The binder, a nanobody, covers a mixed surface of helix, strand and loop on a type IV pilus assembly PilM-like protein from Pasteurellaceae. Exposed hydrophobic side chains lie there among polar and charged ones. Every structure and outcome below reflects a computed view of the interface rather than a laboratory measurement.

Target sequence: MKKTNVVMPIGIWLRDNKVEAVWLEKPQWARNKPQINPAPEAHSATLPLMPQVNLPQRIMREMTVPIKPQRTNLLFISAILPNFVWERSIVVPQKLSDQECAQQCQHLLASELPVSLDKVWFDYHATPLKQGTLIEMSAVLIEHAKAHMEKFMPFKIHVLDSVSHALSRAFNHIKSDLPNDVLYLYADDDYCIAFQQKGYDFNILQNSGTDLTALFEQYCSRFDTKPENVCAYVRHDSEKHQQEFAQRGWIHCQTDLPMIALGLALWNVHA

Starting nanobody: DVQLVESGGGLVQPGGSLRLSCAASESNIRGDVLAWYRQGPGEQRELVAVIYPDGRTIYADSVKGRFTISRDNAKNMVYLLMSNLRPEDTAVYYCNRLWQEPWGQGTQVTVSS

Modelled complex:
Amino acid sequence: MKKTNVVMPIGIWLRDNKVEAVWLEKPQWARNKPQINPAPEAHSATLPLMPQVNLPQRIMREMTVPIKPQRTNLLFISAILPNFVWERSIVVPQKLSDQECAQQCQHLLASELPVSLDKVWFDYHATPLKQGTLIEMSAVLIEHAKAHMEKFMPFKIHVLDSVSHALSRAFNHIKSDLPNDVLYLYADDDYCIAFQQKGYDFNILQNSGTDLTALFEQYCSRFDTKPENVCAYVRHDSEKHQQEFAQRGWIHCQTDLPMIALGLALWNVHA
Amino acid sequence: DVQLVESGGGLVQPGGSLRLSCAASESNIRGDVLAWYRQGPGEQRELVAVIYPDGRTIYADSVKGRFTISRDNAKNMVYLLMSNLRPEDTAVYYCNRLWQEPWGQGTQVTVSS
Repeated sequence: MKKTNVVMPIGIWLRDNKVEAVWLEKPQWARNKPQINPAPEAHSATLPLMPQVNLPQRIMREMTVPIKPQRTNLLFISAILPNFVWERSIVVPQKLSDQECAQQCQHLLASELPVSLDKVWFDYHATPLKQGTLIEMSAVLIEHAKAHMEKFMPFKIHVLDSVSHALSRAFNHIKSDLPNDVLYLYADDDYCIAFQQKGYDFNILQNSGTDLTALFEQYCSRFDTKPENVCAYVRHDSEKHQQEFAQRGWIHCQTDLPMIALGLALWNVHA
Repeated sequence: DVQLVESGGGLVQPGGSLRLSCAASESNIRGDVLAWYRQGPGEQRELVAVIYPDGRTIYADSVKGRFTISRDNAKNMVYLLMSNLRPEDTAVYYCNRLWQEPWGQGTQVTVSS
């Protein structure tokens, strides 16, 4: 008797020697109702990162839907902050095959990266347009990516995503019907990130500190833009933030879930 | 808006040393990934050295053991100490946050035998 292993994405983010983990589960009320396919619910746990901690086993203990460890492969997904990632988007006027996209991507990376391709891990995504092809490229220094993943040893990281793309998925999970060109503002403990898909350009700005007003002003100056819609999240949220965002007309994104890890858990469902 | 300004270049004999400086004028570099690049005559710009917020460094193979990148967050400064310079190190050197644009004017280093 042969059964296919289930792959379960686990979004993980390292914070202060702890792992923030997020995963998606079928709601408990629908567990024994195979004809119903409700939207999955996000669950989280914060676990110590220590050599004696069995992270897969600990995560399985936190799950509300029973799984069999021998039939479930946990896919650990983490991310790298924008300051460590080279990203570029281009539009070429031709419609390209998959092979032509791969070749074009390698040529563009070789010509635009100030480092040989054997020093980076790189990826691309090609999107057909009415008149041409959008190619979105990213690269990270191998030495940095390996050092980042080694922080989780002995647990293997299977996928490295960008924090900005993970946050985009998290924002859209929490706030439905956001405009395509919304400016996202994210504040963490000691850094903040602004990012926006504007046309075919994906603009990103990361600063030290948590001042979203200064970040917004720097973003608008850097990219010579005045975004019509802004959605903001602050990790250590307060009523003062709520009042400030309301005064500015900013959409206030709020969740008890770890935002980066949530976006990483959504990595595979984003299609 | 915020620019990093390079200085300290000059003419030096092979085997000599120089220290390049990079000053951030209006923003805090603490938490940034900072890098030195260089561009020789008729060549593409290449990454030379990287320094991370935690002090970790990465060097191009061609300069490893000869160049040292460092940072002084209190002064908003990044440095590149270049030792045992060779004619092939002749280039305009640029400082920036890793992968970021726009570029400054750079500082010329010329190693002449």

Both chains are numbered sequentially, without an antibody numbering scheme. Each mutant is built on, and compared with, the best design so far, called the working design.

## Mutant 1: R30D/R56V

The predicted effect of R30D/R56V on binding is strongly negative. Arg30 in CDR1 only grazes target Ser208, while Arg56 in CDR2 hydrogen-bonds to target His144. Neither replacement makes a steady contact, and binder Val33 loses its packing on target Asn83. Valine may be too short to reach His144, but the two substitutions cannot be judged separately.

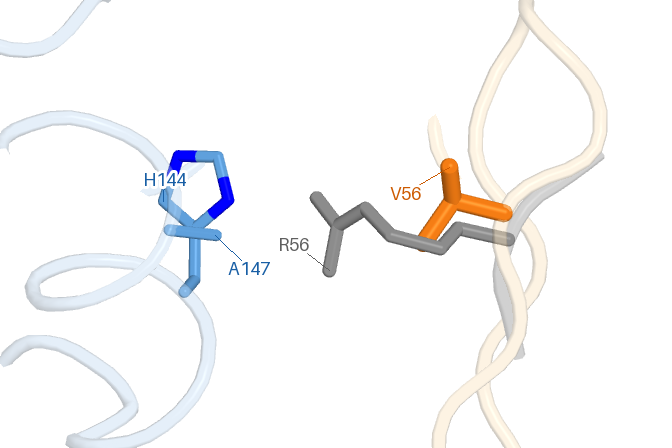
R56V near target His144 and Ala147, with the old side chain gray, the new one orange and target residues blue. The close-ups each come from a single predicted structure, whose polar contacts are dashed; the description keeps to bonds found in a majority of the models.

## Mutant 2: L98I

For the L98I mutant, predicted affinity falls sharply. Leu98 in CDR3 lightly brushes target Asn83 and Leu141, and with isoleucine there the nanobody has no reliable placement. Branching nearer the backbone might disturb the loop, though such slight contacts do not explain the result.

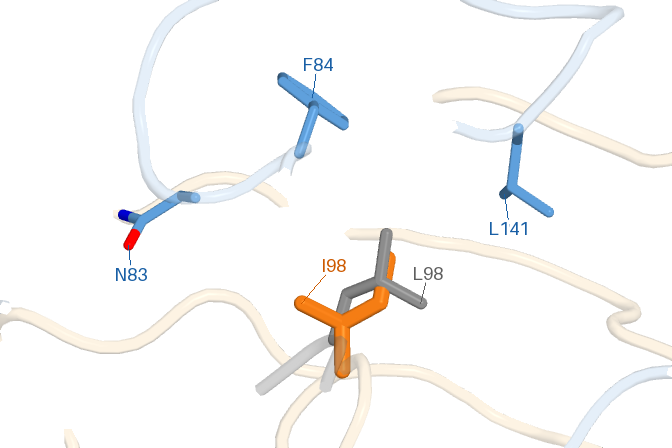
L98I beside target Asn83, Phe84 and Leu141.

## Mutant 3: Y52S/L98Y/Q100R

If Y52S/L98Y/Q100R is made, binding is likely to be much poorer. Tyr52 in CDR2 rests on target Phe84 and His144, whereas serine reaches only Phe84. In CDR3, Tyr98 gains packing on target Phe84, Leu141 and His144, but Arg100 replaces glutamine's hydrogen bond to target Arg222 with a nearby like charge. Repulsion and the missing tyrosine ring could both outweigh the gain.

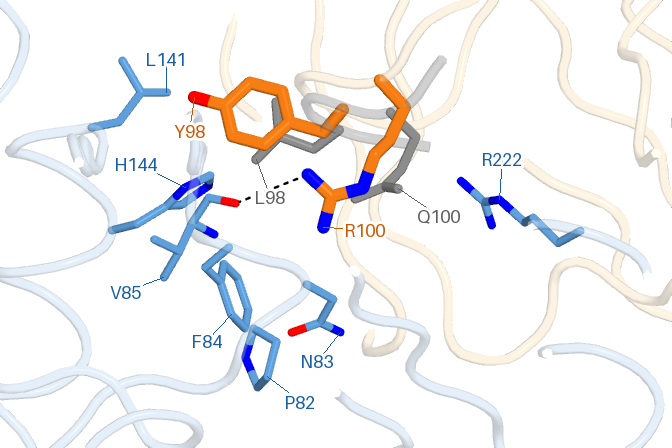
L98Y and Q100R with target Phe84, Leu141, His144 and Arg222.

## Mutant 4: R30I/I58M/W99Q

The computed effect of R30I/I58M/W99Q on binding is severely negative, and no dependable complex emerges. In the working design, Arg30 is peripheral and Ile58 in CDR2 packs on target Glu143. Trp99 in CDR3 hydrogen-bonds to the target's Phe84 backbone and lies against Val85, Trp86, Leu113, Pro114, Val115 and Leu141. Polar glutamine seems a poor match for that hydrophobic pocket, although its effect is not isolated.

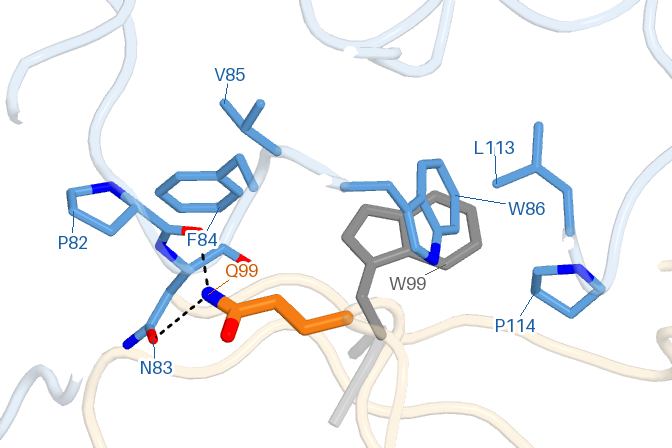
W99Q among target Phe84, Val85, Trp86, Leu113 and Pro114.

## Mutant 5: V50L

For the V50L mutant, expected affinity drops steeply. Val50 in CDR2 makes only glancing contact with target Leu141, and leucine leaves the binding orientation uncertain. There may be no room for a larger side chain, but the contacts do not establish this.

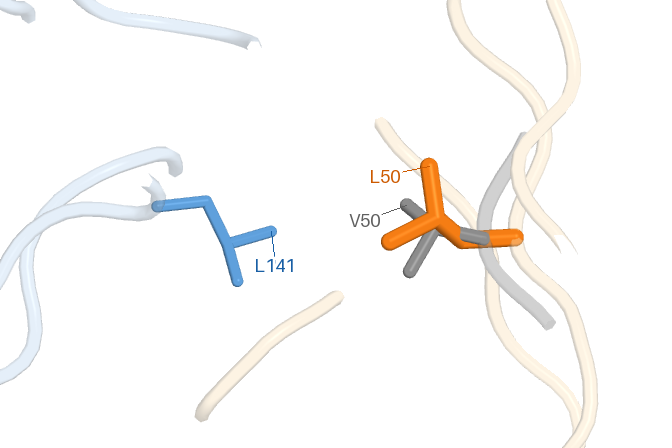
V50L next to target Leu141.

## Mutant 6: R56L

If R56L is made, binding is predicted to be better. Leucine exchanges arginine's hydrogen bond to target His144 for packing on both His144 and Ala147. This helical surface apparently suits a nonpolar side chain with more reach than valine.

Nearby, binder Asp54 gains a salt bridge to target Lys151, and Ile58 reaches target Leu141. Some contacts disappear, including the hydrogen bond from binder Gln100 to target Arg222. R56L enters the working design.

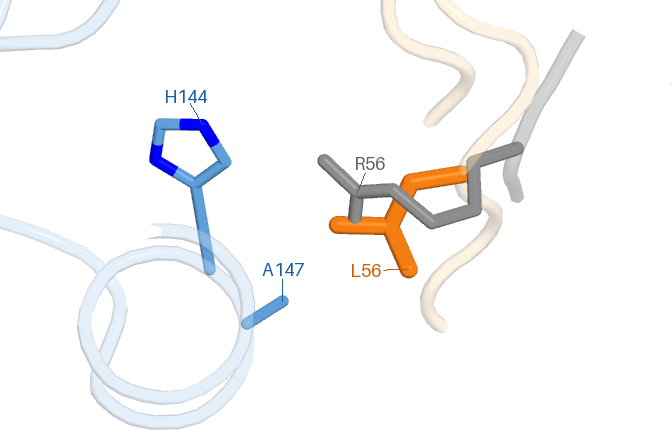
R56L beside target His144 and Ala147.

## Mutant 7: N28D/G31I/L56F

The predicted effect of N28D/G31I/L56F on binding is positive. In CDR1, Asn28 only skims target Ser208, whereas Asp28 packs against it and forms a hydrogen bond. Gly31 offers just a backbone hydrogen bond to Ser208. Ile31 bonds through its backbone to target Asn83 instead and lays its side chain across target Tyr191, Gln206, Asn207 and Ser208.

Phe56 keeps leucine's contacts and adds target Glu143, while binder Arg30 gains a salt bridge to target Asp190. Broader coverage probably helps, though no single substitution can take the credit. All three are carried forward.

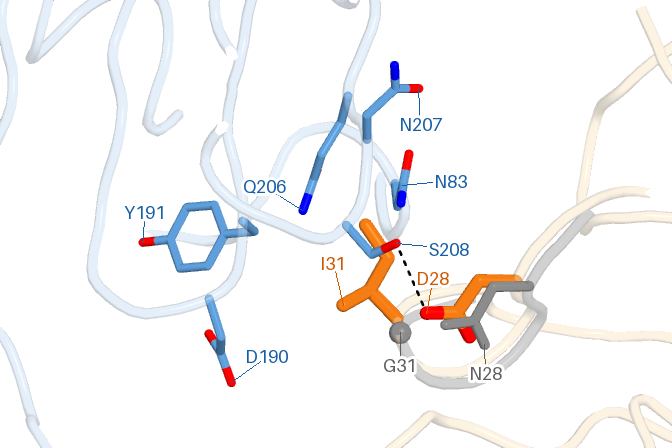
G31I and N28D with target Asn83, Tyr191, Gln206, Asn207 and Ser208.

## Mutant 8: Y52H/W99I

For the Y52H/W99I mutant, modelled affinity falls a long way. His52 retains tyrosine's packing on target Phe84 and His144. Ile99 touches target Asn83 through Trp86 but loses tryptophan's contacts with Leu113, Pro114 and Leu141. Hydrophobicity alone may be insufficient when a side chain cannot span the pocket, though His52 could also contribute. The working design is unchanged.

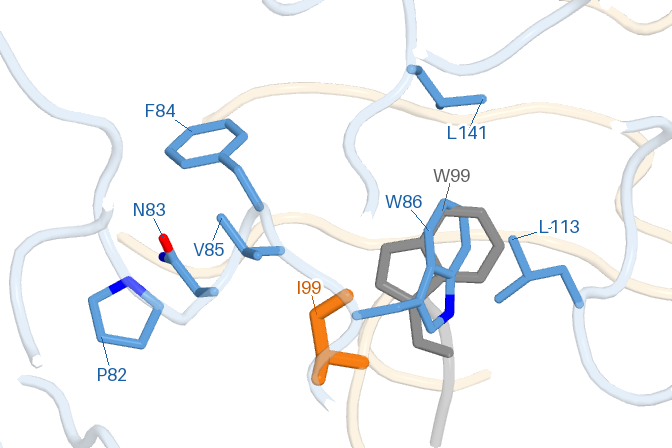
W99I with target Phe84, Val85, Trp86, Leu113 and Leu141.

## Mutant 9: I58R

If I58R is made, binding is expected to be far poorer. Ile58 now packs on target Leu141, Glu143 and His144, and arginine yields no convincing complex. Although the glutamate offers an opposite charge, the site seems to prefer a compact nonpolar group.

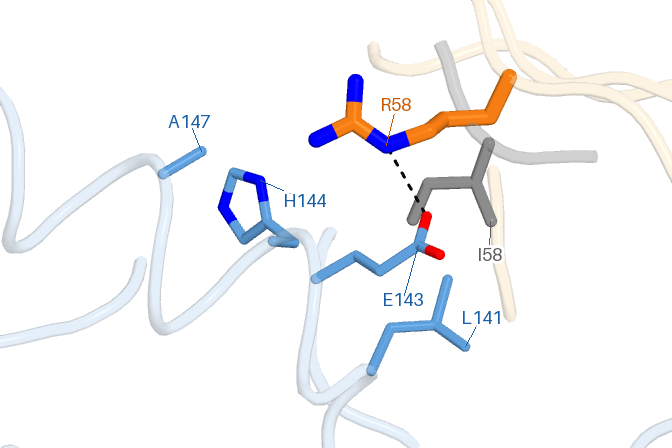
I58R near target Leu141, Glu143 and His144.

## Mutant 10: Y52L

The computed effect of Y52L on binding is strongly negative. Leucine still touches target Phe84 and His144, but packing is lost elsewhere: binder Arg30 on target Asp190, Ile31 on Asn207, and Phe56 on Glu143. This lone substitution suggests that tyrosine's particular shape helps seat both CDR1 and CDR2.

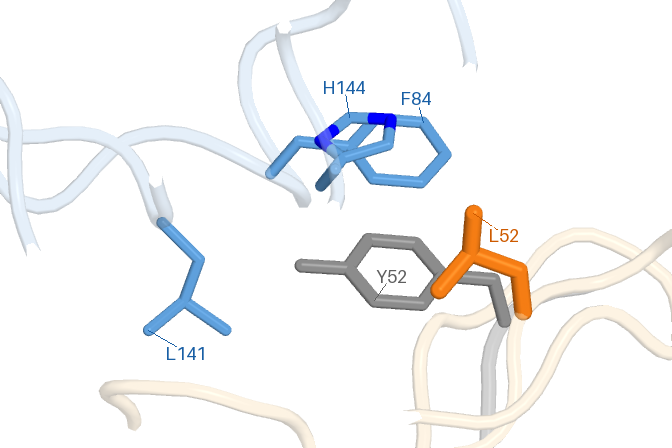
Y52L with target Phe84, Leu141 and His144.

## Mutant 11: Y52H/P53Y/W99M

For the Y52H/P53Y/W99M mutant, predicted affinity declines greatly, and the nanobody cannot be placed with confidence. Tyr52 and its CDR2 neighbor Pro53 both pack on target Phe84 in the working design, while Trp99 fills the adjoining pocket. Losing proline's rigidity and tryptophan's broad ring could each matter, as could the change at position 52.

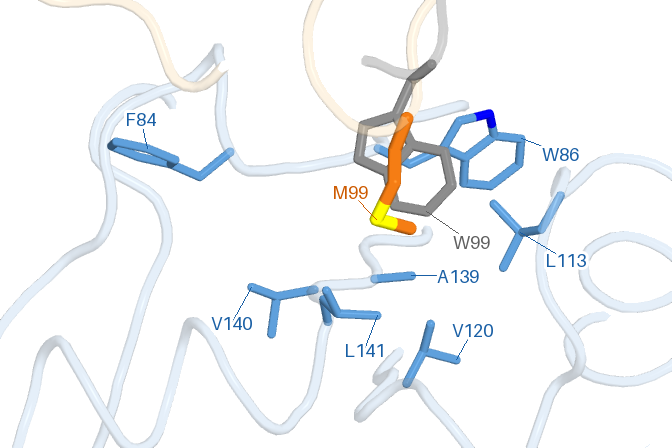
W99M among target Phe84, Trp86, Leu113 and Leu141.

## Mutant 12: Y52L/I58Y

If Y52L/I58Y is made, binding is likely to be much weaker. Leu52 again touches target Phe84 and His144. Tyr58 keeps isoleucine's packing on target Leu141 and Glu143 but loses His144, and binder Arg30 gives up its salt bridge to target Asp190. Since Y52L is unfavorable alone, this shows only that Tyr58 does not rescue it.

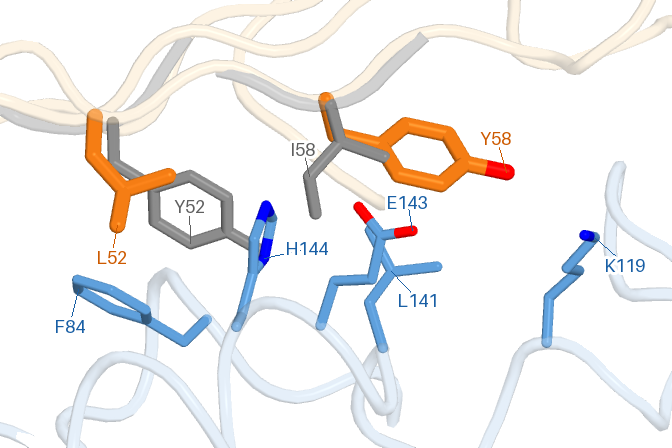
I58Y and Y52L with target Phe84, Leu141, Glu143 and His144.

## Mutant 13: V33P/T57K

The modelled effect of V33P/T57K on binding is positive. Pro33 in CDR1 packs on target Asn83 and Phe84, as valine does. Thr57 in CDR2 grazes target Glu143, and Lys57 has no lasting contact.

The gains lie elsewhere: binder Asp32 hydrogen-bonds to target Asn83, and Leu98 settles against target Leu141. Binder Asp1 loses a salt bridge to target Arg222, and Arg30 its packing on Asp190. Proline may steady CDR1, but its contribution cannot be separated from lysine's. Both join the working design.

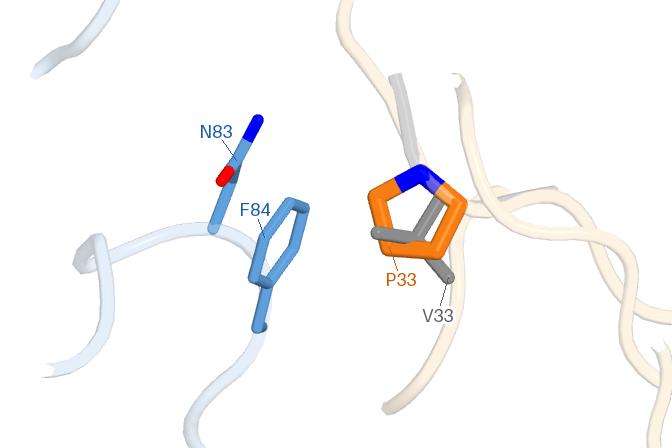
V33P beside target Asn83 and Phe84.

## Mutant 14: R30S/D32I/Y52R

For the R30S/D32I/Y52R mutant, expected affinity falls markedly. Ser30 loses arginine's faint contacts with target Ser208 and Gly209, and Ile32 cannot make aspartate's hydrogen bond to target Asn83. Arg52 preserves packing on target Phe84 and His144 and hydrogen-bonds to the latter, but brings positive charge close to target Lys151. Binder Phe56 also leaves target Glu143 and His144. These costs plausibly exceed the benefit of a new salt bridge between binder Lys64 and target Glu143.

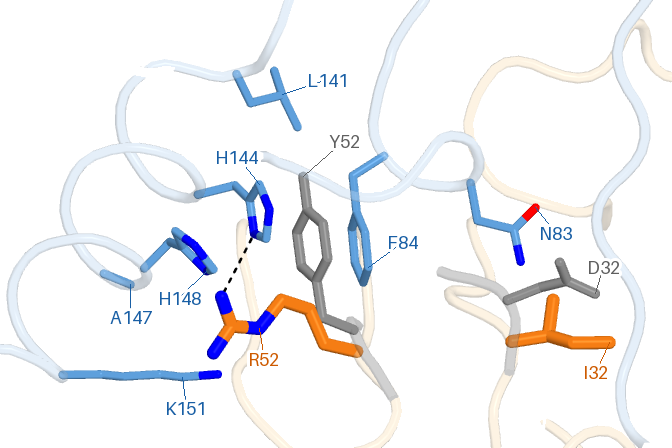
Y52R and D32I with target Asn83, Phe84, His144 and Lys151.

## Mutant 15: I31Y/P33W/W99I

If I31Y/P33W/W99I is made, binding is predicted to be far poorer, with no trustworthy arrangement of the two proteins. Large aromatics replace Ile31, which lies on target Gln206 through Ser208, and Pro33, which lies on target Asn83 and Phe84. They may crowd CDR1 while isoleucine underfills the Trp99 pocket, but the causes remain entangled.

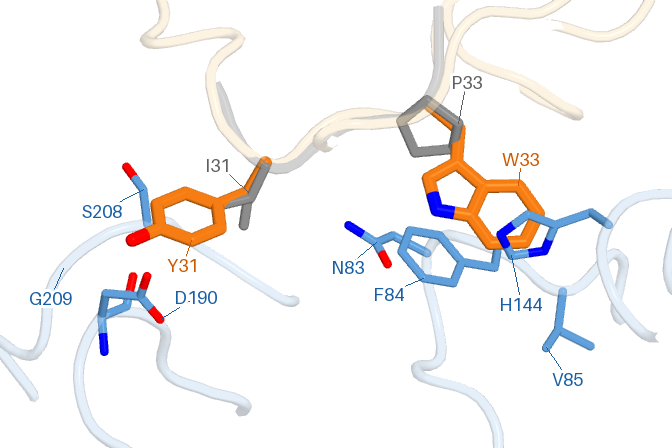
I31Y and P33W, laid onto the earlier design's pose, near target Asn83, Phe84 and Ser208.

## The resulting design

The best design overall is mutant 13, which differs from the start by N28D/G31I/V33P/R56F/T57K. Its interface is modelled with confidence, and its predicted binding is far better than that of the starting nanobody.

Final sequence: DVQLVESGGGLVQPGGSLRLSCAASESDIRIDPLAWYRQGPGEQRELVAVIYPDGFKIYADSVKGRFTISRDNAKNMVYLLMSNLRPEDTAVYYCNRLWQEPWGQGTQVTVSS

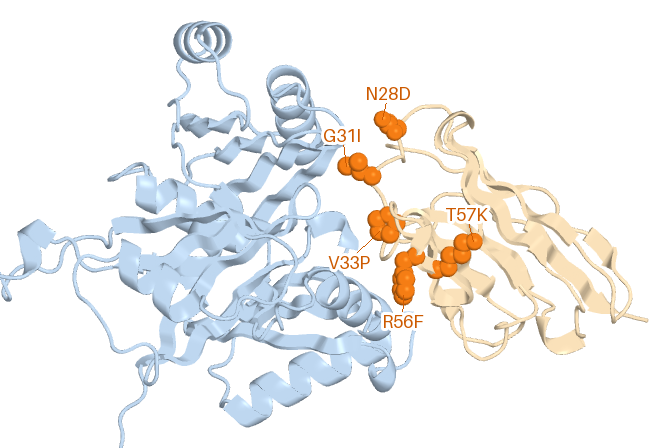
The whole complex, with the target pale blue, the binder pale orange and side chains that differ from the start as orange spheres.

## What the target wants

The predictions favor a core of closely fitted rings and nonpolar side chains. Binder Trp99 spans the pocket formed by target Val85, Trp86, Leu113, Pro114 and Leu141, although every replacement tested comes with other substitutions. Tyr52 bridges target Phe84 and His144, flanked by Pro33 and Pro53. Position 56 favors leucine or phenylalanine against target His144 and Ala147, and position 58 a compact hydrophobe such as isoleucine. Binder Ile31 extends the interface over target Gln206 through Ser208, while framework Tyr37 and Leu47 hold target Pro114.

Around this core, the favored design places binder aspartates opposite polar partners: Asp28 with target Ser208, Asp32 with Asn83, Asp54 with Lys151, and Asp61 with Lys119. Binder Glu101 remains close to target Glu112, a possible repulsion left untested.

The predictions argue against replacing binder Tyr52, shrinking Trp99 or putting arginine at position 58, and suggest caution with positive charge near target Lys151 and Arg222. They also disfavor V50L and L98I, so even a conservative substitution at a lightly touching position can be costly.